# Round-by-round notes on a nanobody against YoeB

The target was the endoribonuclease YoeB from *Selenomonas*, possibly a single domain of it.

Target sequence, numbered from 1: MKVDNIVFTPESKSDLEYWRSIQAWKTMDRIKALIQDTVQNGYGGIGKPEPLKEKRFQGSWSKRINKEHRLIFRIRNNTLEIVSCRTHYGR

Starting nanobody, numbered straight along the chain: QVQLVESGGGLVQAGDSLRLSCAASGRTSSLNAMGWFRQAPGKERERVASIYLFGLITDYADSVKGRFTISRDNAKRTLYLQMNTLKPEDTAVYYCAARESREYDYWGQGTQVTVSS

Predicted complex (target, then binder):
């Protein structure tokens, strides 16, 4: 599987802006590493990749950012779509 | 509206280096990705390198990994492509491109790079 494009949903952009706004540099470095690994290894690689079961996430996978947060993504037509990179509890 | 203007192309020998520049103007704050593409005669346009999210993420075509580096100067609103160890296979018109969403809608007019053996 060859990824040659990366797209960020509005939610994932907002998540990244949040991490930047609170200067969570370790978290941002981890997200970068997961994205780069996913470009190379797809649904394999680091971060304990798991498919998501909920219907609203059908076709999406997660990789672990830390104990609390996950990178949610999917790959279609050589495009890696980053759906979310911050877990939003209470939703 | 965004305008892109490439510069820095030329004729060089195999093994040489060359740096392309792309000046961006207009409403550049709405862009979520920029990239370099190239098209050789008789071939389809291909992605060379992309830069996302204020420079946080970069990505490269396999054929240029380790030789080319994309970078951005946000203050000057300029995108660069440093091309090292050039090969004749790198000969193409190089285009700067940008997008606000999923498709690259803004394109420069291109700059010719020719690498002789």
């Amino acid at each position: 599987m060859k990824v040659d494009n990366i797209v960020f949903t509005p939610e994932s952009k907002s998540d990244l802006e949040y991490w930047r706004s609170i200067q969570a540099w370790k978290t941002m470095d981890r997200i970068k590493a997961l994205i780069q690994d996913t470009v190379q290894n797809g649904y394999g690689g680091i971060g304990k990749p798991e498919p998501l079961k909920e219907k609203r996430f059908q076709g999406s996978w997660s990789k672990r950012i830390n104990k609390e947060h996950r990178l949610i993504f999917r790959i279609r037509n050589n495009t890696l779509e980053i759906v979310s990179c911050r877990t939003h509890y209470g939703r | 509206q965004v305008q892109l203007v490439e510069s820095g192309g030329g004729l060089v020998q195999a093994g040489d280096s060359l740096r392309l520049s792309c000046a961006a103007s207009g409403r550049t704050s709405s862009l979520n990705a920029m990239g370099w593409f190239r098209q050789a005669p008789g071939k389809e346009r291909e992605r060379v390198a992309s830069i996302y999210l204020f420079g946080l993420i970069t990505d490269y075509a396999d054929s240029v990994k380790g030789r080319f580096t994309i970078s951005r100067d946000n203050a000057k609103r300029t995108l660069y492509l440093q091309m090292n160890t050039l090969k004749p296979e790198d000969t193409a018109v190089y285009y700067c491109a940008a997008r606000e969403s999923r498709e690259y809608d803004y394109w420069g007019q291109g700059t010719q790079v020719t690498v002789s053996s």

Every structure and every verdict on binding below was computed; none has been tested by experiment.

## 1. Asparagine in place of Ile57

This substitution was disfavored by the calculation, so the starting nanobody remained the working design. Ile57 sits in CDR2, the second binding loop, where its side chain packed against the target's Ile35. No trustworthy structure came out for the variant, so its own contacts are unknown. A likely reason is that asparagine, being polar, is a poor partner for a greasy isoleucine.

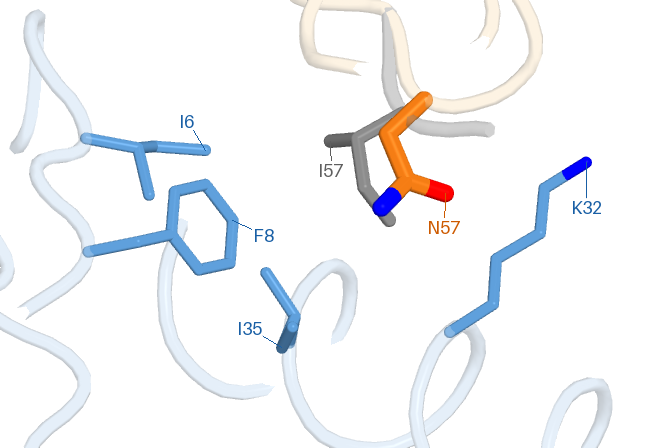
Asparagine in place of Ile57, laid onto the earlier pose, with the old side chain gray, the new one orange and the target's Ile6, Phe8, Lys32 and Ile35 blue. Each close-up shows one of several predicted models, with close polar atoms joined by dashes; the description keeps to bonds found in a majority of the models.

## 2. Lysine in place of Ile57

Lysine at the same CDR2 position was also disfavored by the calculation, and Ile57 stayed. The contact at stake was again the packing on the target's Ile35. The variant's pose could not be predicted with confidence. Lysine is long enough to reach across a surface, but it carries a charge, which probably suits this hydrophobic contact badly.

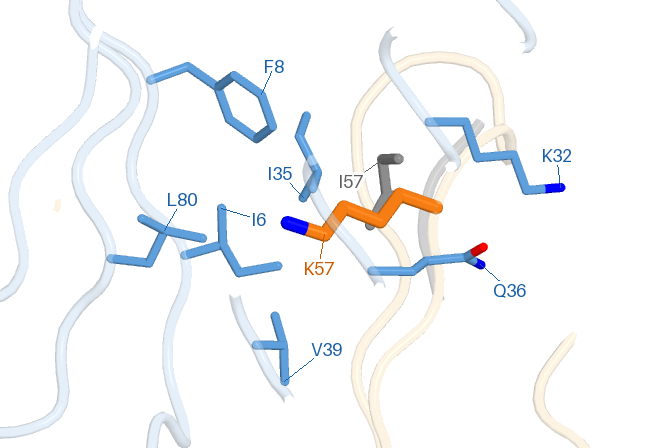
Lysine in place of Ile57, laid onto the earlier pose, near the target's Ile6, Phe8, Lys32, Ile35, Gln36, Val39 and Leu80.

## 3. Arginine in place of Tyr52

The calculation disfavored this one too, and the working design did not change. Tyr52, also in CDR2, did two jobs: its side chain hydrogen-bonded to the backbone of the target's Ile6, and it packed on Ile6 and Phe8. What arginine did instead could not be modelled reliably. Arginine can form hydrogen bonds, but it has no aromatic ring and brings a charge to a largely hydrophobic patch, which may explain the result.

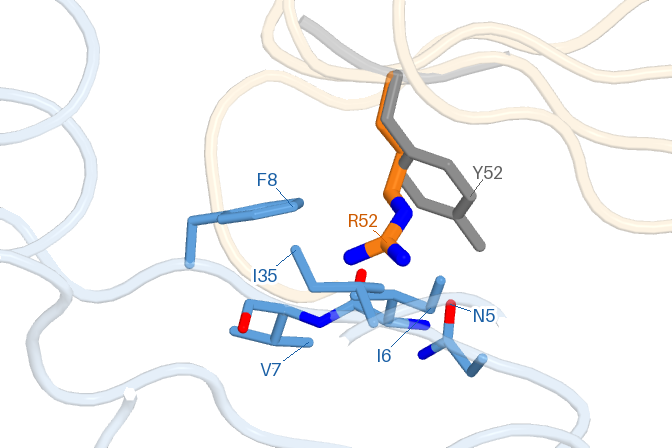
Arginine in place of Tyr52, laid onto the earlier pose, near the target's Asn5, Ile6, Val7, Phe8 and Ile35.

## 4. Serine in place of Thr58

This substitution was neither favored nor disfavored by the calculation, and Thr58 was kept. Thr58 lies in CDR2 but made no steady contact with the target. The variant's pose was uncertain, so nothing can be said about new contacts. Serine is simply threonine without a methyl group, and so small a change at a position without contacts would be expected to matter little.

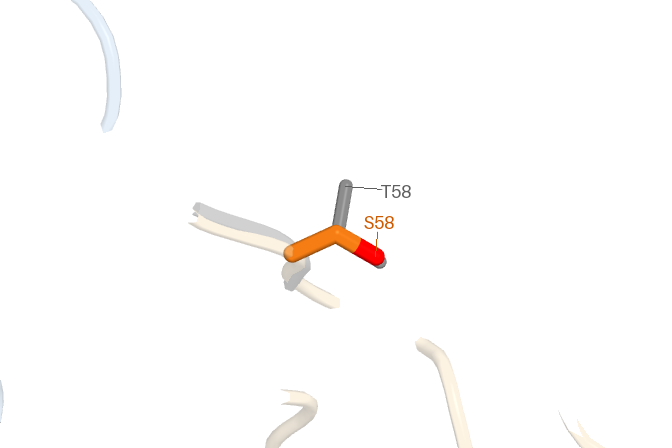
Serine in place of Thr58, with no target residue close enough to be drawn.

## 5. Histidine in place of Tyr52

Histidine was disfavored by the calculation, leaving Tyr52 in the working design. The tyrosine was still hydrogen-bonding to the backbone of the target's Ile6 while packing on Ile6 and Phe8. The model offered no dependable picture of the histidine's contacts. Histidine is aromatic and can hydrogen-bond, but it is smaller and more polar than tyrosine, so it may cover the two hydrophobic residues less well.

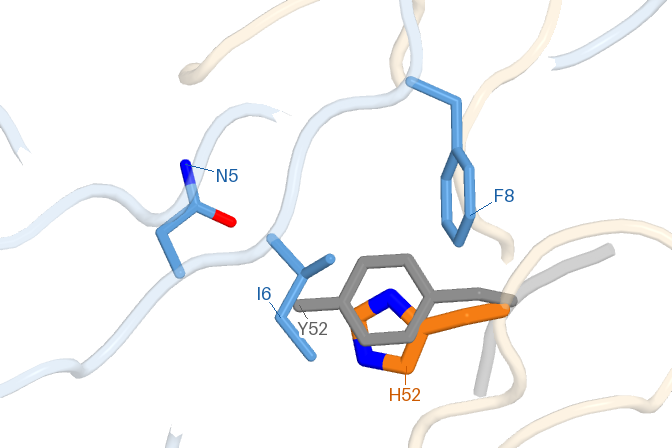
Histidine in place of Tyr52, near the target's Asn5, Ile6 and Phe8.

## 6. Aspartate in place of Asn32

Aspartate was strongly favored by the calculation and was carried forward into the working design. Asn32 sits in CDR1, the first binding loop, and had only grazed the target's Lys13. Aspartate packed on that lysine and formed a salt bridge with it. Elsewhere, the binder's Arg99 gained packing on the target's Val7. The likeliest reason is charge: aspartate is close to asparagine in size but negative, and so attracts the positive lysine.

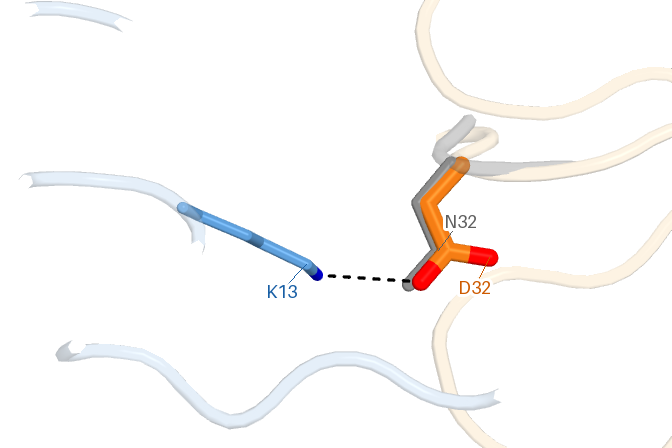
Aspartate in place of Asn32, with the target's Lys13.

## 7. Lysine in place of Arg102

Made on the design with Asp32, this substitution was disfavored by the calculation, and Arg102 stayed. Arg102 belongs to CDR3, the third binding loop, where it packed on the target's Val7 and formed a salt bridge with Glu81. Lysine kept the positive charge but lost both contacts, leaving only glancing touches on Asn5 and Val7. The binder's Arg99 also lost its packing on Val7. Positive charge alone was evidently not enough here; arginine's larger charged group may be better able to serve both neighbors.

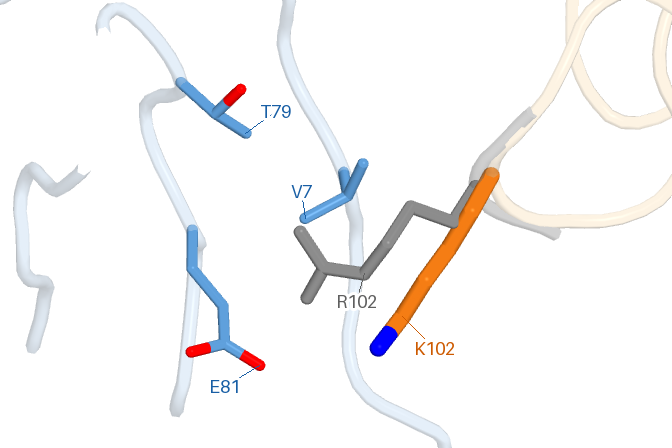
Lysine in place of Arg102, near the target's Val7, Thr79 and Glu81.

## 8. Lysine in place of Arg99

This CDR3 substitution was strongly disfavored by the calculation, and the working design kept Arg99. The arginine had hydrogen-bonded to the target's Asn5 and to the backbone of Ile6 while packing on Val7. Lysine retained both hydrogen bonds but not the packing. The binder's Arg102 gained a hydrogen bond from its own backbone to Asn5, while Asp32 stopped packing on Lys13. The lost packing may account for part of the drop, though the contacts do not clearly explain its size.

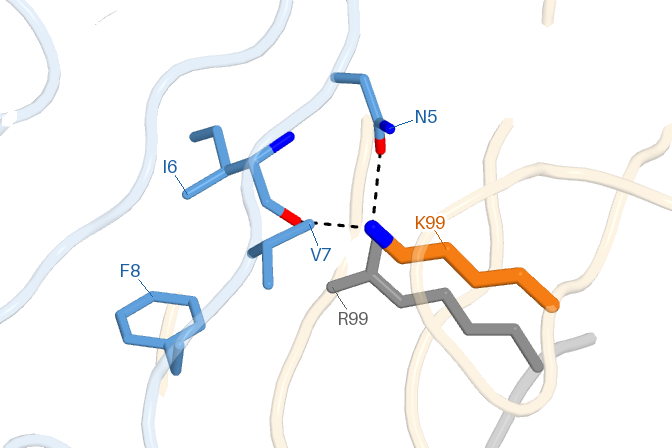
Lysine in place of Arg99, near the target's Asn5, Ile6, Val7 and Phe8.

## 9. Arginine in place of Tyr104

Arginine was strongly disfavored by the calculation, so Tyr104 was retained. This CDR3 tyrosine made only marginal contact with the target's Asn5, and the variant had no reliable pose to compare. So slight a contact does not explain so large a drop. One possibility is that the aromatic ring helps to hold the loop in shape, which a charged, non-aromatic side chain would not do in the same way.

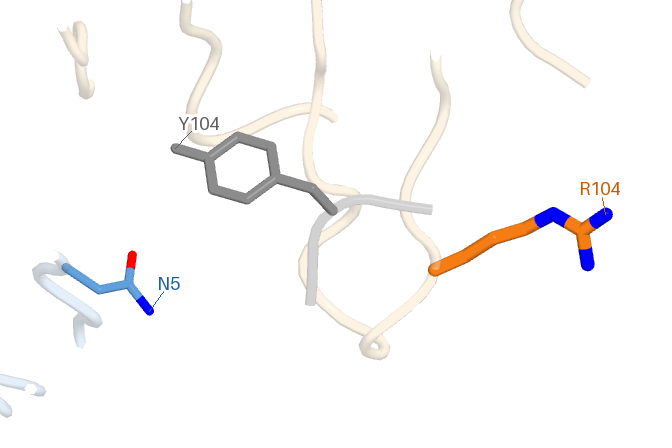
Arginine in place of Tyr104, laid onto the earlier pose, with the target's Asn5.

## 10. Glycine in place of Ser101

Glycine was strongly disfavored by the calculation, and the working design went on with Ser101. That CDR3 serine only brushed the target's Val7, so there was little direct contact to lose. No confident structure emerged for the variant. Glycine makes a backbone more flexible, and a looser loop could plausibly disturb the neighboring Arg99 and Arg102, but this remains an inference.

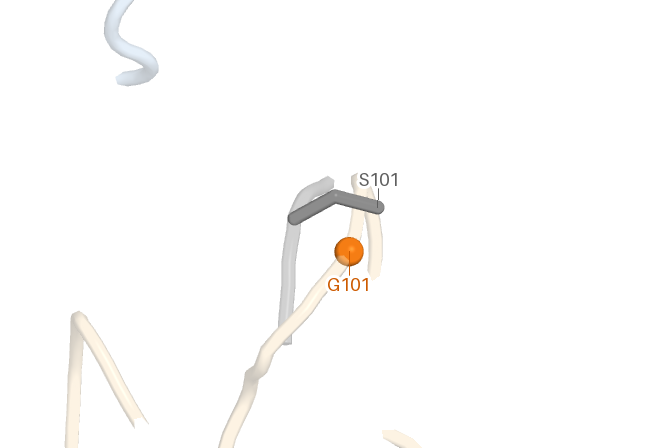
Glycine in place of Ser101, laid onto the earlier pose, with no target residue close enough to be drawn.

## 11. Glutamate in place of Phe54

Glutamate was favored by the calculation and joined Asp32 in the working design. Phe54, in CDR2, had no steady contact with the target, and neither did the glutamate that replaced it. The contacts therefore do not explain the gain. The target carries more positive than negative side chains, so a longer-range attraction to the new negative charge is possible.

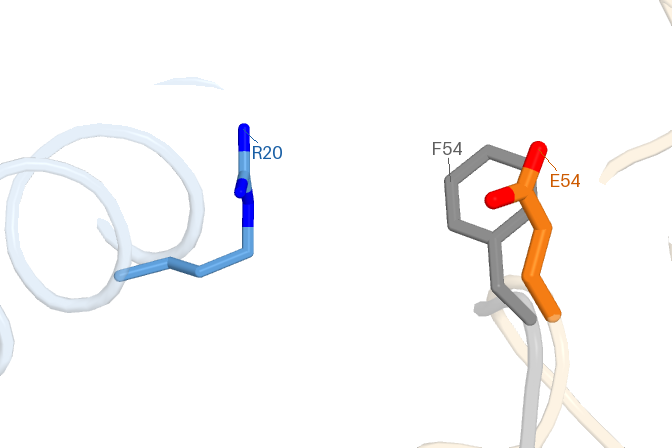
Glutamate in place of Phe54, with the target's Arg20.

## 12. Phenylalanine in place of Leu56

This substitution was favored by the calculation and carried forward, alongside Asp32 and Glu54. In the working design, the CDR2 residue Leu56 packed on the target's Leu16, Met28 and Lys32. Phenylalanine kept all three contacts and added Ile31, while the binder's Ile57 gained packing on Lys32. The larger aromatic side chain probably covers more of this mostly hydrophobic surface.

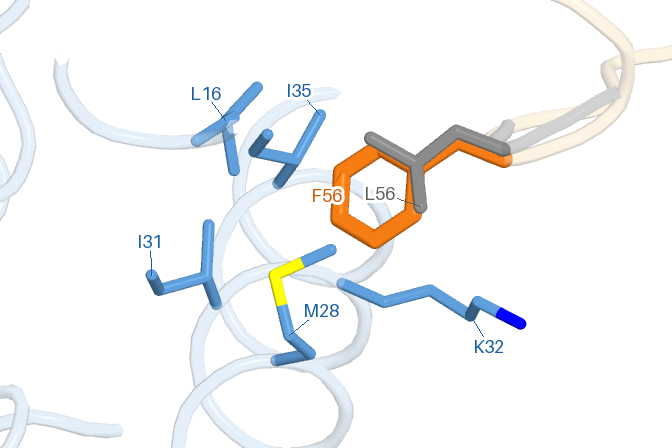
Phenylalanine in place of Leu56, near the target's Leu16, Met28, Ile31, Lys32 and Ile35.

## 13. Serine in place of Tyr52

Serine was strongly disfavored by the calculation, and Tyr52 remained. As before, the tyrosine's side chain hydrogen-bonded to the backbone of the target's Ile6 and packed on Ile6 and Phe8. The variant's pose was too uncertain to read. Serine can hydrogen-bond, but it is far too small to replace the ring's packing, which is the probable cost.

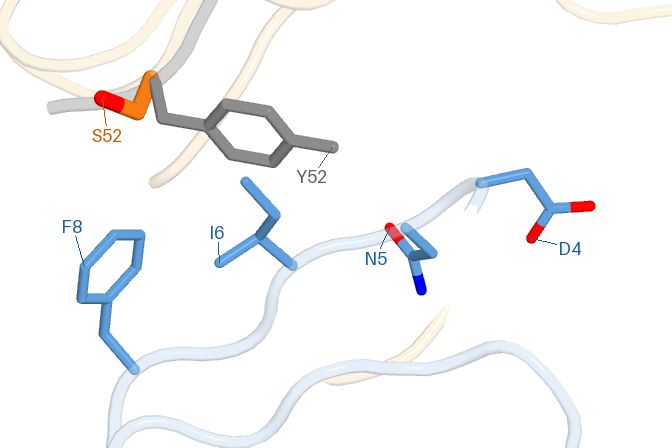
Serine in place of Tyr52, laid onto the earlier pose, near the target's Asp4, Asn5, Ile6 and Phe8.

## 14. Isoleucine in place of Ser101

Isoleucine was disfavored by the calculation, so Ser101 kept its place in CDR3. Both serine and isoleucine made only a passing contact with the target's Val7, and the contacts give no reason for the decline. The added bulk may fit poorly within the loop.

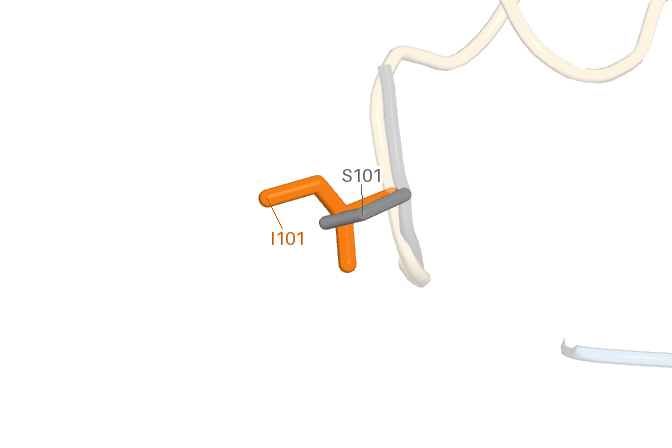
Isoleucine in place of Ser101, with no target residue close enough to be drawn.

## 15. Tyrosine in place of Asp59

Tyrosine was neither favored nor disfavored by the calculation, and Asp59 was kept. This CDR2 aspartate had touched the target's Val3 and Val39 only lightly, whereas tyrosine packed on Asp4. The binder's framework residue Arg47 shifted as well: it lost its hydrogen bond to the backbone of Asp4 but gained a salt bridge with Asp4, plus a hydrogen bond to and packing on Asn5. The exchange of contacts appears to have roughly balanced out.

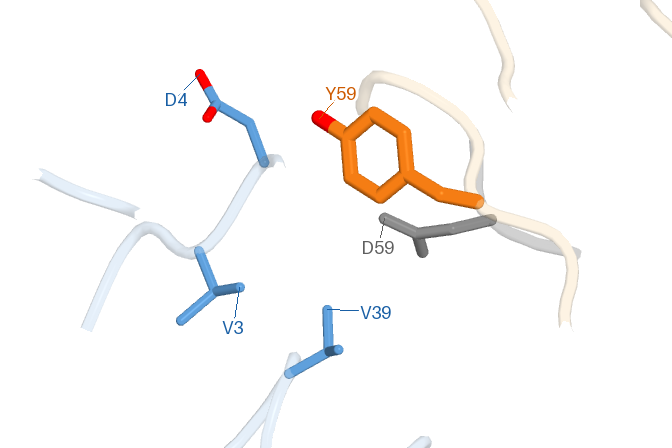
Tyrosine in place of Asp59, near the target's Val3, Asp4 and Val39.

## 16. Tryptophan in place of Tyr104

Tryptophan was neither favored nor disfavored by the calculation, and the working design was unchanged. Where the CDR3 tyrosine had only skimmed the target's Asn5, tryptophan formed a hydrogen bond with it. That extra bond brought no predicted gain. Both residues are large and aromatic, which may be what this position chiefly needs.

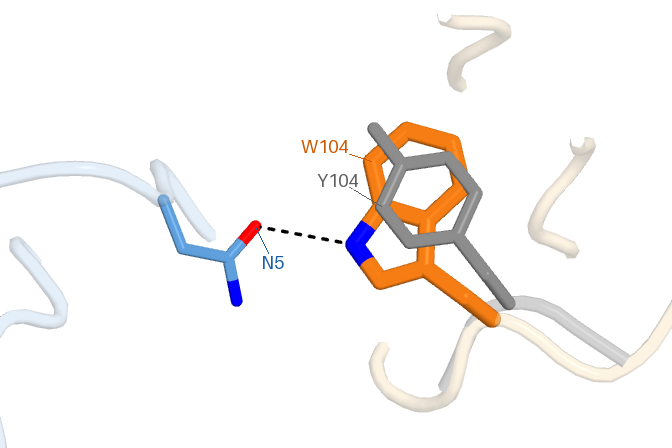
Tryptophan in place of Tyr104, with the target's Asn5.

## The design that emerged

The best design carried Asp32, Glu54 and Phe56, and was strongly favored by the calculation over the starting nanobody.

Final nanobody sequence: QVQLVESGGGLVQAGDSLRLSCAASGRTSSLDAMGWFRQAPGKERERVASIYLEGFITDYADSVKGRFTISRDNAKRTLYLQMNTLKPEDTAVYYCAARESREYDYWGQGTQVTVSS

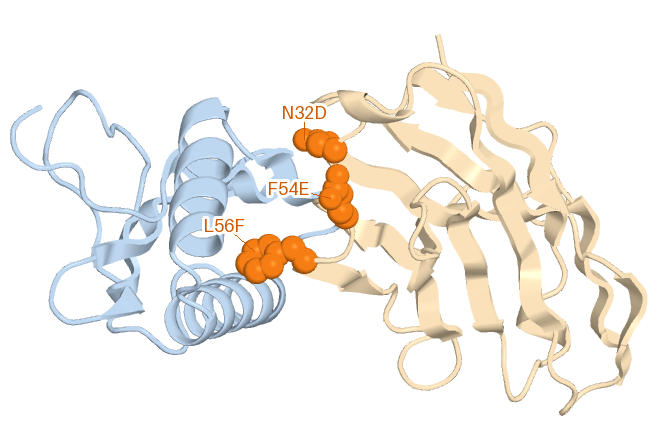
The whole final complex, with the target pale blue, the binder pale orange and the side chains that differ from the start shown as orange spheres.

## What this target wants from a binder

The predictions favor a binder that matches two kinds of surface. Around the target's Ile6, Phe8, Leu16, Met28, Ile31 and Ile35, they favor hydrophobic side chains from CDR2. Tyrosine at 52 was preferred to arginine, histidine and serine, which suggests that ring size and hydrogen bonding both count. Isoleucine at 57 was preferred to asparagine and lysine, so polar or charged replacements are best avoided there. At 56, phenylalanine was preferred to leucine.

Charge matters where a partner is waiting. A negative side chain at 32 suits the target's Lys13. Arginine is favored at 99, beside Asn5, Ile6 and Val7, and at 102, beside Val7 and Glu81; lysine was a poor substitute at both. Glutamate at 54 also helped, for reasons the contacts leave open.

Light contact did not mean freedom to change. In CDR3, position 104 accepted tyrosine or tryptophan but not arginine, and serine at 101 was preferred to both glycine and isoleucine. By contrast, the single changes tried at 58 and 59 made little predicted difference.